An arginine projects from one helix of the bacterial ribonuclease P protein component, just ahead of a hydrophobic phenylalanine and leucine. The site around it runs across a stretch of sheet to further arginines and lysines, giving a binder both nonpolar surface and positive charge to face.

Target sequence: MTPPEAGGTGSDAAPAGSPAASAHPAPEILRKRADFLRAAQARRQGTPGFLLQARRREAEGGIRVGFTCSKKVGNAVLRNRAKRRLRAIARAVLTVQGHAGWDYVLVGRPGATVERPYAALLADLERALRQIHGERG

Starting minibinder, 83 residues: GAEAMVAEAWRLKGIAHTGYENGLTRADFGAEELDRKIRSLIKKLKKLGDPVATQQAYDAYMTFNVIADWAKDDEEAAELANQ

In silico complex, binder last:
């Protein structure tokens, strides 16, 4: 009565209940100022919640994202909160709607980035990406 | 008009951008004068009552301020290295 082979996944930690494996490639985080400068000179799309900068790289590769908040955005608490909110929307939206080979930078705004409802910031980014990519299905 | 003032705000940010990229300090690219000029454009746009153009000029200002912050940080690091 014993099956001769167990090609099963018996010890895997997240078996049948975890359908989200394909939703996990988070964008790589931009770190070099030169990459931020290149994005700041490329295309831009304002939203009520932040500014989106977007640059198509010449080299192949995945999605990359960066976050900037000038000290004019506010004190460190406000800047950290702004960046946390921008990281969250980037992770939620770019893994689905971002384009491979592109760098994105989200630039915080005083007030709006921390005060605007999170669902509205998500919608802002979705709309900004459609405007940047103009696109064809 | 409002379109010209928005374009000018982005041109002024561009001066800071190119200056920083080429290794200039804040004083070298005139960061304080650029700050004043962009803020003046934003004030004029607010008086015109054009919130879209005002926000566009403010986006230029935020982009400028990221660059100015980086220039300030670099200058402070250079001062510490000279001690």
């Amino acid at each position: 009565m014993t099956p001769p082979e167990a090609g099963g996944t018996g010890s895997d930690a997240a078996p049948a209940g975890s359908p989200a494996a394909s939703a996990h490639p988070a964008p790589e985080i931009l770190r070099k100022r030169a990459d931020f400068l290149r994005a700041a000179q490329a295309r831009r799309q304002g939203t009520p919640g932040f500014l989106l900068q977007a640059r198509r790289r010449e080299a192949e590769g995945g999605i990359r994202v960066g976050f900037t908040c000038s000290k004019k955005v506010g004190n460190a608490v406000l800047r950290n909160r702004a960046k946390r909110r921008l990281r969250a929307i980037a992770r939620a939206v770019l893994t689905v709607q971002g384009h491979a080979g592109w760098d994105y930078v989200l630039v915080g705004r005083p007030g709006a980035t921390v005060e605007r409802p999170y669902a509205a910031l998500l919608a802002d980014l979705e709309r900004a990406l459609r405007q940047i990519h103009g696109e064809r299905g | 008009g409002a379109e010209a003032m928005v374009a000018e705000a982005w041109r002024l940010k561009g001066i800071a951008h190119t200056g920083y990229e080429n290794g200039l300090t804040r004083a070298d690219f005139g960061a304080e004068e650029l700050d004043r000029k962009i803020r003046s454009l934003i004030k004029k746009l607010k008086k015109l009552g054009d919130p879209v153009a005002t926000q566009q000029a403010y986006d230029a200002y935020m982009t400028f301020n990221v660059i100015a912050d980086w220039a300030k940080d670099d200058e402070e690091a250079a001062e510490l290295a000279n001690q």

All structures and binding outcomes described here were computer predictions, and none was measured. Initially, binder helix 1 lay against target Arg33, Leu37, Ala40, Gln41 and Arg44, while helix 3 ran from target Arg109 and Pro110 across the sheet to Lys71 and Arg33. Each trial was made from the best design so far and compared with it.

Trial 1 was p.His17Ser, at a helix 1 histidine that rested on target Leu37 and Gln41. It was predicted to be tolerated but brought no gain and was not kept. Serine reached only Gln41, while binder Glu21 took up contact with target Leu37 and binder Thr63 hydrogen-bonded to target Gln53, perhaps compensating for the missing ring.

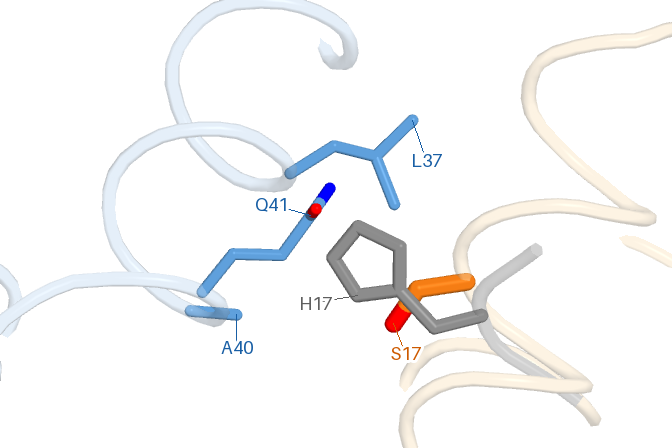
The p.His17Ser mutation, with the old side chain in gray, the new one in orange, and target Leu37, Ala40 and Gln41 in blue. Each close-up shows one of several predicted models, with close polar atoms joined by dashes; the text follows the consensus of the predictions, so the two can differ.

Trial 2 made p.Tyr61Glu + p.Asp69Leu in helix 3. Binder Tyr61 had grazed target Lys72, and Asp69 had lain against target Lys71, hydrogen-bonding to its backbone. The pair was predicted to be severely damaging. No reliable pose emerged. Leucine cannot make that side-chain hydrogen bond, which is a plausible cause, but the two mutations were not separated.

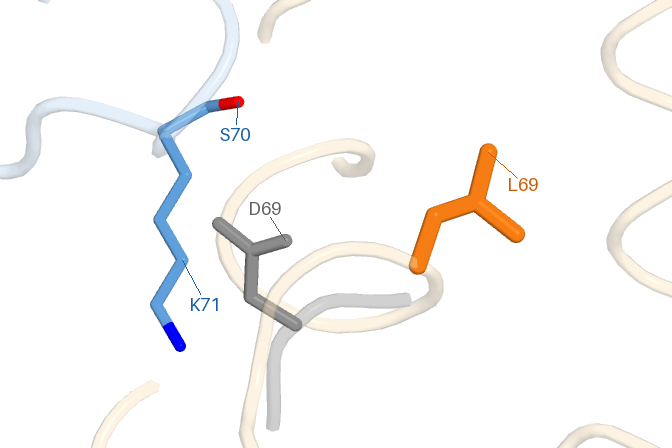
The p.Asp69Leu mutation beside target Ser70 and Lys71, with the variant superimposed on the earlier design's pose.

Trial 3, p.Ile67Phe, enlarged a helix 3 residue that touched target Leu37. Predicted affinity was essentially unchanged, and isoleucine stayed. The ring reached target Ala40 as well as Leu37, suggesting room for a larger hydrophobe but little reward for it.

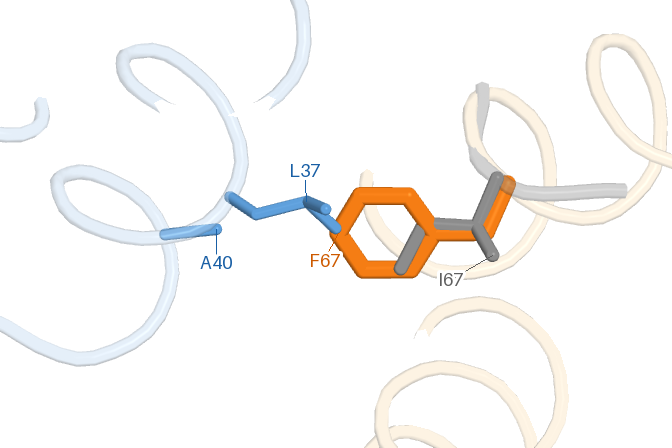
The p.Ile67Phe mutation with target Leu37 and Ala40.

Trial 4, p.Asp74Gln, replaced a helix 3 carboxylate that formed a salt bridge with target Arg33. This was expected to reduce affinity. Glutamine found no lasting partner, and although binder Asp73 now paired with the arginine, that apparently did not cover the loss.

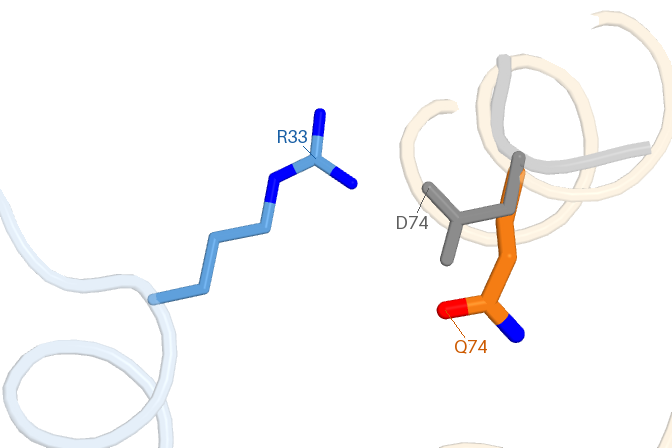
The p.Asp74Gln mutation with target Arg33.

Trial 5 made p.Asp28Gln in a binder loop, where the aspartate had no persistent contact with the target. The variant was predicted to bind much more tightly and became the best design so far. Gln28 also stayed clear of the target. Elsewhere, binder Thr63 gained a hydrogen bond to target Gln53, while binder Asp73 and Asp74 lost their salt bridges to target Lys71 and Arg33, respectively. These contacts did not explain so large a gain.

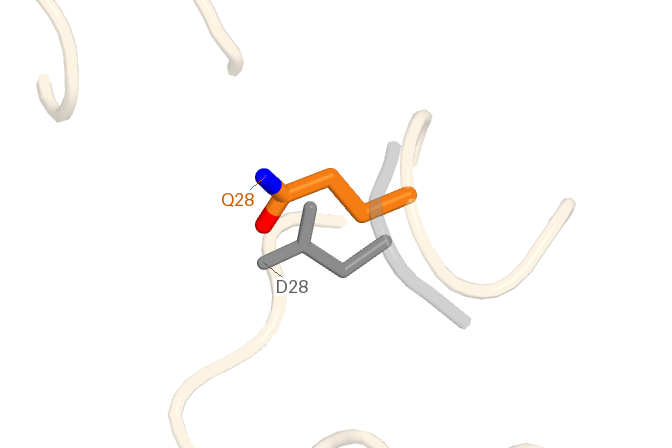
The p.Asp28Gln mutation, with no target residue near enough to be drawn.

Trial 6, p.Thr63Val, put a methyl in place of the helix 3 hydroxyl now bonded to target Gln53. The swap was predicted to be neutral and was not retained. Valine only brushed target Ala40, Leu51 and Gln53, and binder Gln55 settled against target Arg109. The hydrogen bond therefore seemed dispensable.

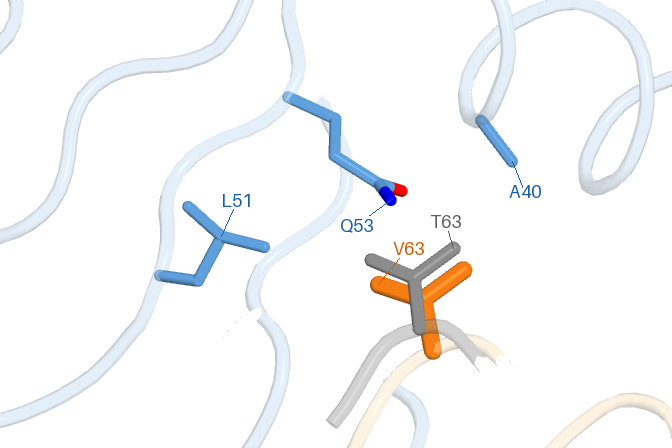
The p.Thr63Val mutation among target Ala40, Leu51 and Gln53.

Trial 7 combined p.Asp35Tyr + p.Asp73Glu. Asp35, in helix 2, had just reached target Lys72, and Asp73, in helix 3, by then had no stable target partner. The combination was expected to enhance affinity, and both mutations were carried forward. Tyr35 remained marginal, but binder Glu73 and Asp74 both formed salt bridges with target Arg33, while Thr63 lost its bond to target Gln53. Glutamate's longer reach offered a likely reason, though this trial alone could not assign the credit.

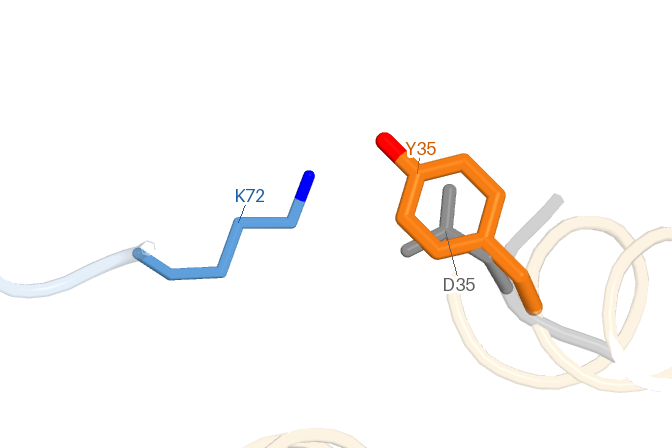
The p.Asp35Tyr mutation with target Lys72.

Trial 8, p.His17Phe, returned to the binder histidine lying on target Leu37 and Gln41. This variant was predicted to bind far more weakly. Phenylalanine touched the same residues, but binder Ile67 came away from target Leu37. A larger, wholly nonpolar ring may have fitted poorly beside the amide of target Gln41, where the small, polar serine had been tolerated.

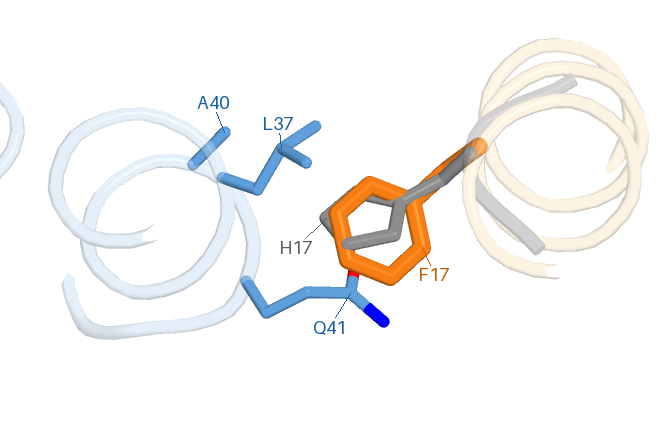
The p.His17Phe mutation against target Leu37, Ala40 and Gln41.

Trial 9 made p.Tyr58Met + p.Thr63Leu in helix 3. Tyr58 had leaned on target Arg109 and Pro110, and Thr63 had skimmed target Ala40, Leu51 and Gln53. Together the mutations were predicted to be damaging. Met58 held no consistent contact, while Leu63 reached target Val107. Binder Gln55 and Met62 gained contacts with target Arg109 and Lys72, but binder Ile67 and Asp69 lost theirs with target Leu37 and Ser70. The bulkier leucine may have shifted the helix, although either mutation could have been responsible.

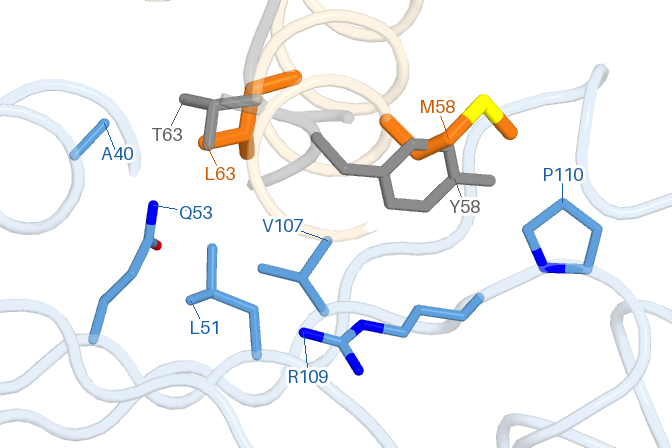
The p.Tyr58Met + p.Thr63Leu pair with target Ala40, Leu51, Gln53, Val107, Arg109 and Pro110.

Trial 10, p.Tyr58Glu, changed only the tyrosine resting on target Arg109 and Pro110. It was predicted to be advantageous and joined the best design so far. Glu58 scarcely touched Arg109. Binder His17, Gln55 and Met62 gained packing against target Ala40, Arg109 and Val107, respectively, while binder Ile67 left target Leu37. No new salt bridge appeared, so the benefit may have come from longer-range attraction to this basic surface, or from neighbours settling once the ring was gone.

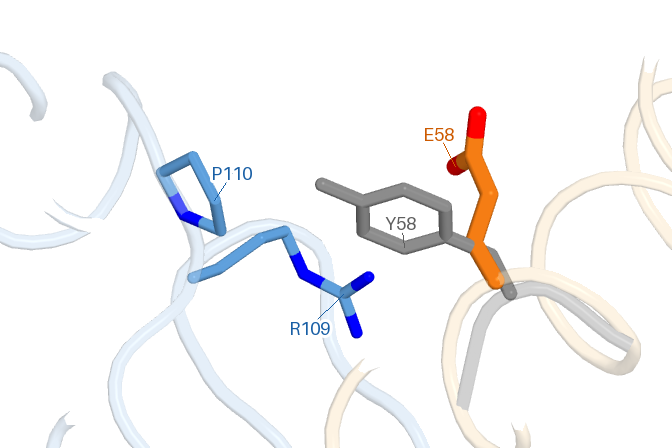
The p.Tyr58Glu mutation beside target Arg109 and Pro110.

Trial 11 was p.His17Met + p.Met62Tyr. Binder His17 had covered target Leu37, Ala40 and Gln41, hydrogen-bonding to the glutamine, and Met62, in helix 3, had lain across target Val107, Arg109 and Pro110. A large reduction in affinity was expected. Met17 kept the packing without the hydrogen bond, and Tyr62 missed Val107. New hydrogen bonds from binder Glu21 to target Gln41 and binder Gln55 to target Arg109 apparently could not compensate. Losing either the polar ring or the flexible methionine might have mattered.

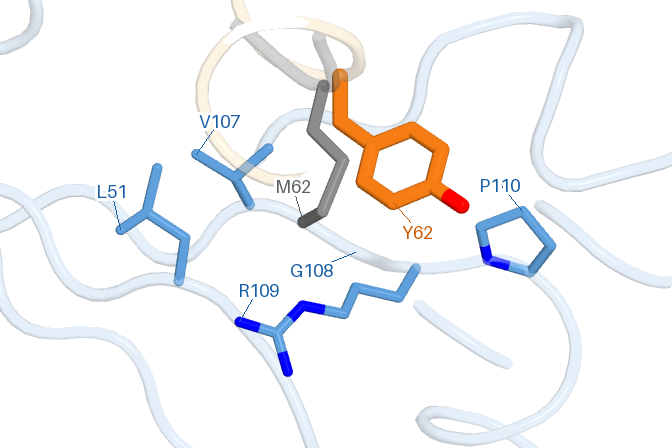
The p.Met62Tyr mutation with target Leu51, Val107, Gly108, Arg109 and Pro110.

Trial 12, p.Asn65Ala, trimmed a helix 3 residue lying against target Lys72. It was predicted to be tolerated, without displacing the best design so far. Alanine still touched the lysine, so the amide seemed unnecessary. Binder Met62 lost contact with target Val107 and Arg109, perhaps balanced by binder Tyr61 and Ile67 meeting target Lys72 and Leu37, and binder Asp69 hydrogen-bonding to target Ser70.

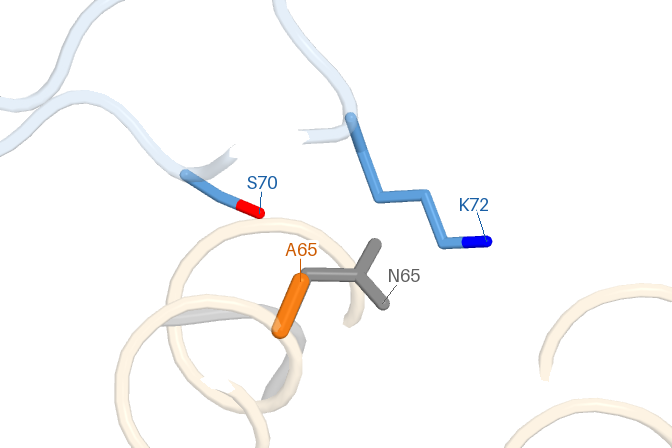
The p.Asn65Ala mutation near target Ser70 and Lys72.

Trial 13 introduced p.Tyr20Lys + p.Asn65Arg. Tyr20, in helix 1, had hydrogen-bonded to target Arg33 and rested on Leu37, while binder Asn65 had touched target Lys72. The variant was predicted to bind more weakly. Both new side chains retained the packing, but Lys20 put positive charge beside target Arg33 in place of the hydrogen bond, and Arg65 put it beside target Lys72. Among other shifts, the binder's own Lys72 approached target Lys71, against which binder Asp69 no longer packed. Repulsion was a likely cause, at either position or both.

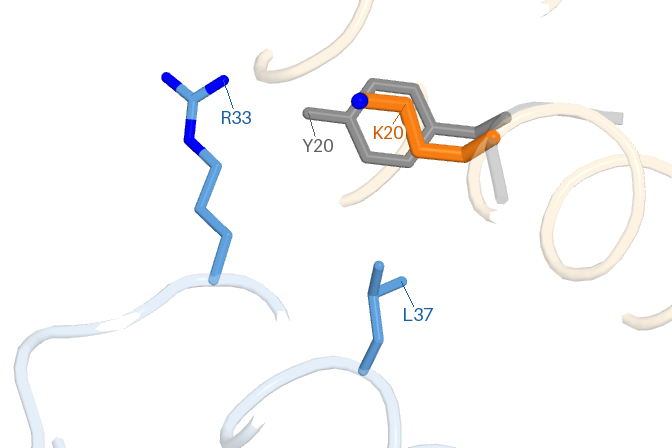
The p.Tyr20Lys mutation with target Arg33 and Leu37.

Trial 14, p.Asp74Asn, neutralised the binder aspartate paired with target Arg33. Affinity was expected to stay about the same, and aspartate was retained. Asparagine hydrogen-bonded to the arginine, though binder His17 lost its bond to target Gln41. Unlike the earlier glutamine, this amide stayed engaged and had Glu73 beside it, and either difference may have softened the loss of charge.

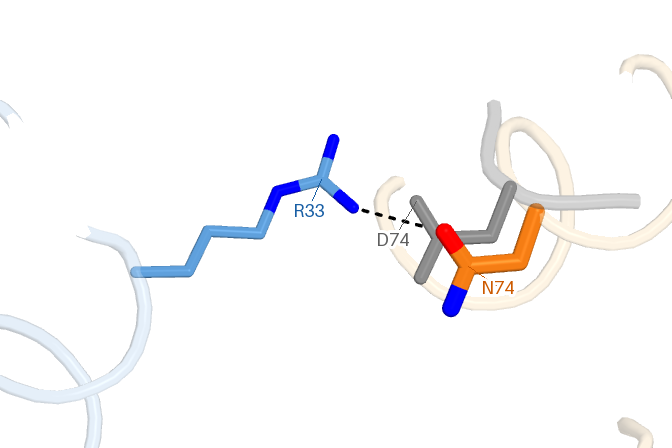
The p.Asp74Asn mutation beside target Arg33.

Trial 15 made p.Tyr35Asp + p.Gln55Ser. Binder Tyr35 had grazed target Lys72, and Gln55, in helix 3, had rested against target Arg109. The pair was predicted to be tolerated and, offering no advantage, was set aside. Asp35 made no sustained contact, and Ser55 only just reached Arg109. That position 35 could revert so quietly pointed to Glu73 as the likelier source of the gain in trial 7.

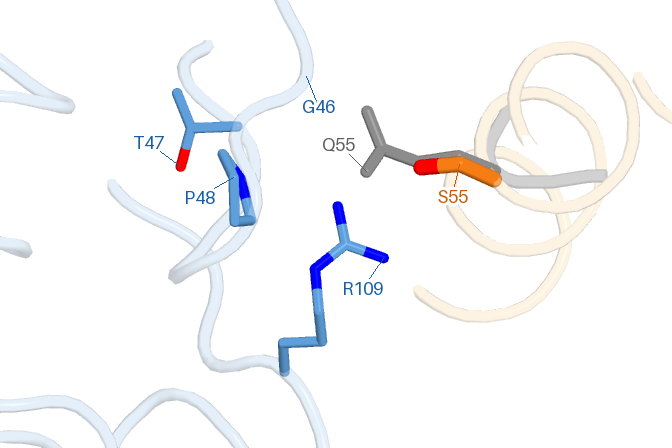
The p.Gln55Ser mutation with target Gly46, Thr47, Pro48 and Arg109.

Trial 16 was p.Gln55Trp + p.Trp70Asp, toward opposite ends of helix 3. Gln55 had touched target Arg109, and Trp70 had spread over target Arg33, Phe36 and Leu37. The mutations were expected to reduce affinity sharply. The binder could not be placed with confidence. Stripping the indole from that hydrophobic patch was the natural suspect, but crowding by the new Trp55 could not be excluded.

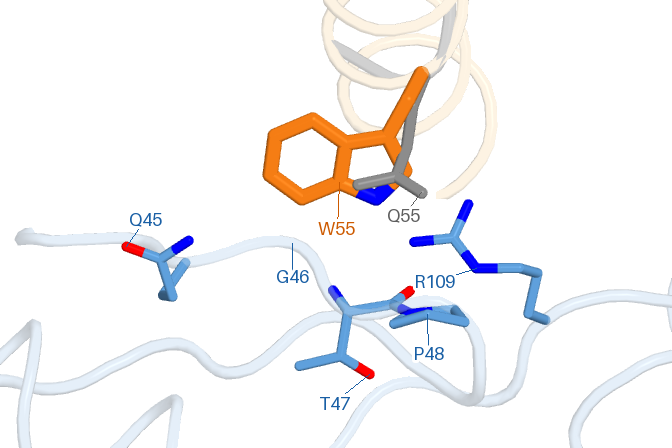
The p.Gln55Trp mutation near target Gln45, Gly46, Thr47, Pro48 and Arg109, with the variant overlaid on the earlier design's pose.

Trial 17 made p.Lys13Arg + p.His17Arg in helix 1. Lys13 had hydrogen-bonded to the backbone of target Ala40, and His17 had contacted target Leu37, Ala40 and Gln41. Weaker binding was predicted. Arg13 kept the backbone bond but lay close to target Arg44, and Arg17 kept the hydrogen bond to Gln41 while leaving Leu37 and Ala40. Binder Glu21 met target Leu37, and binder Lys72 again neared target Lys71. Charge repulsion and lost packing may both have contributed.

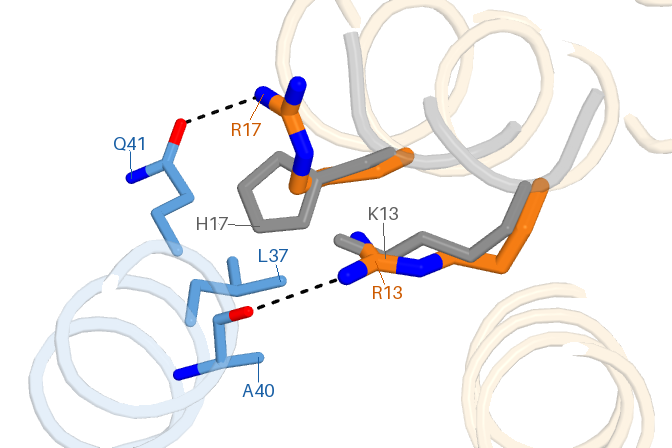
The p.Lys13Arg + p.His17Arg pair with target Leu37, Ala40 and Gln41.

The best design overall came from trial 10 and carried p.Asp28Gln + p.Asp35Tyr + p.Tyr58Glu + p.Asp73Glu. It had a confidently modelled interface and was predicted to bind much more tightly than the start.

Final sequence: GAEAMVAEAWRLKGIAHTGYENGLTRAQFGAEELYRKIRSLIKKLKKLGDPVATQQAEDAYMTFNVIADWAKEDEEAAELANQ

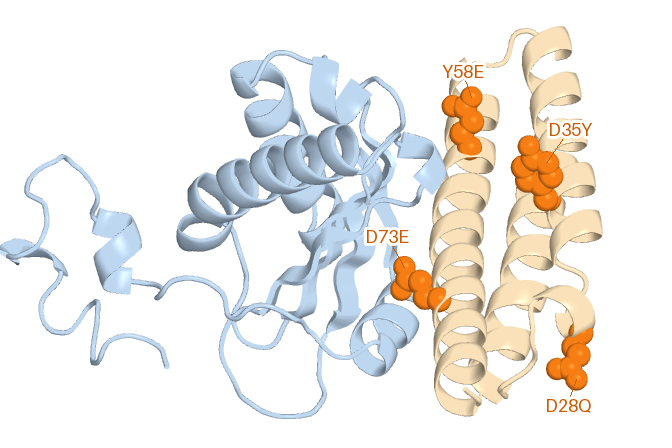
The whole final complex, with the target in pale blue, the binder in pale orange, and the side chains that differ from the start as orange spheres.

Taken together, the predictions favored a binder with hydrophobic packing bordered by acidic and polar groups. In helix 3, Trp70 covered target Arg33, Phe36 and Leu37, Val66 met target Thr68 and Ser70, and flexible Met62 lay over target Val107, Arg109 and Pro110. Around them, binder Asp59 paired with target Arg109, Asp69 held the backbone of target Lys71, and Glu73 and Asp74 shared target Arg33, with asparagine also acceptable at 74. Helix 1 supplied Trp10 against target Arg44, Lys13 at the backbone of target Ala40, Tyr20 at target Arg33, and a compact polar residue at 17 beside target Gln41. Trp10, Asp59 and Val66 were never varied, and several others changed only in pairs, so their individual importance remained an inference.

The predictions also preferred glutamate to tyrosine at binder position 58 and, for unclear reasons, glutamine to aspartate at 28, while positions 35, 55, 63, 65 and 67 allowed some latitude. They argued against phenylalanine at 17, glutamine at 74, and combinations that removed Trp70, Asp69 or Met62 or brought new basic side chains close to the target's arginines and lysines.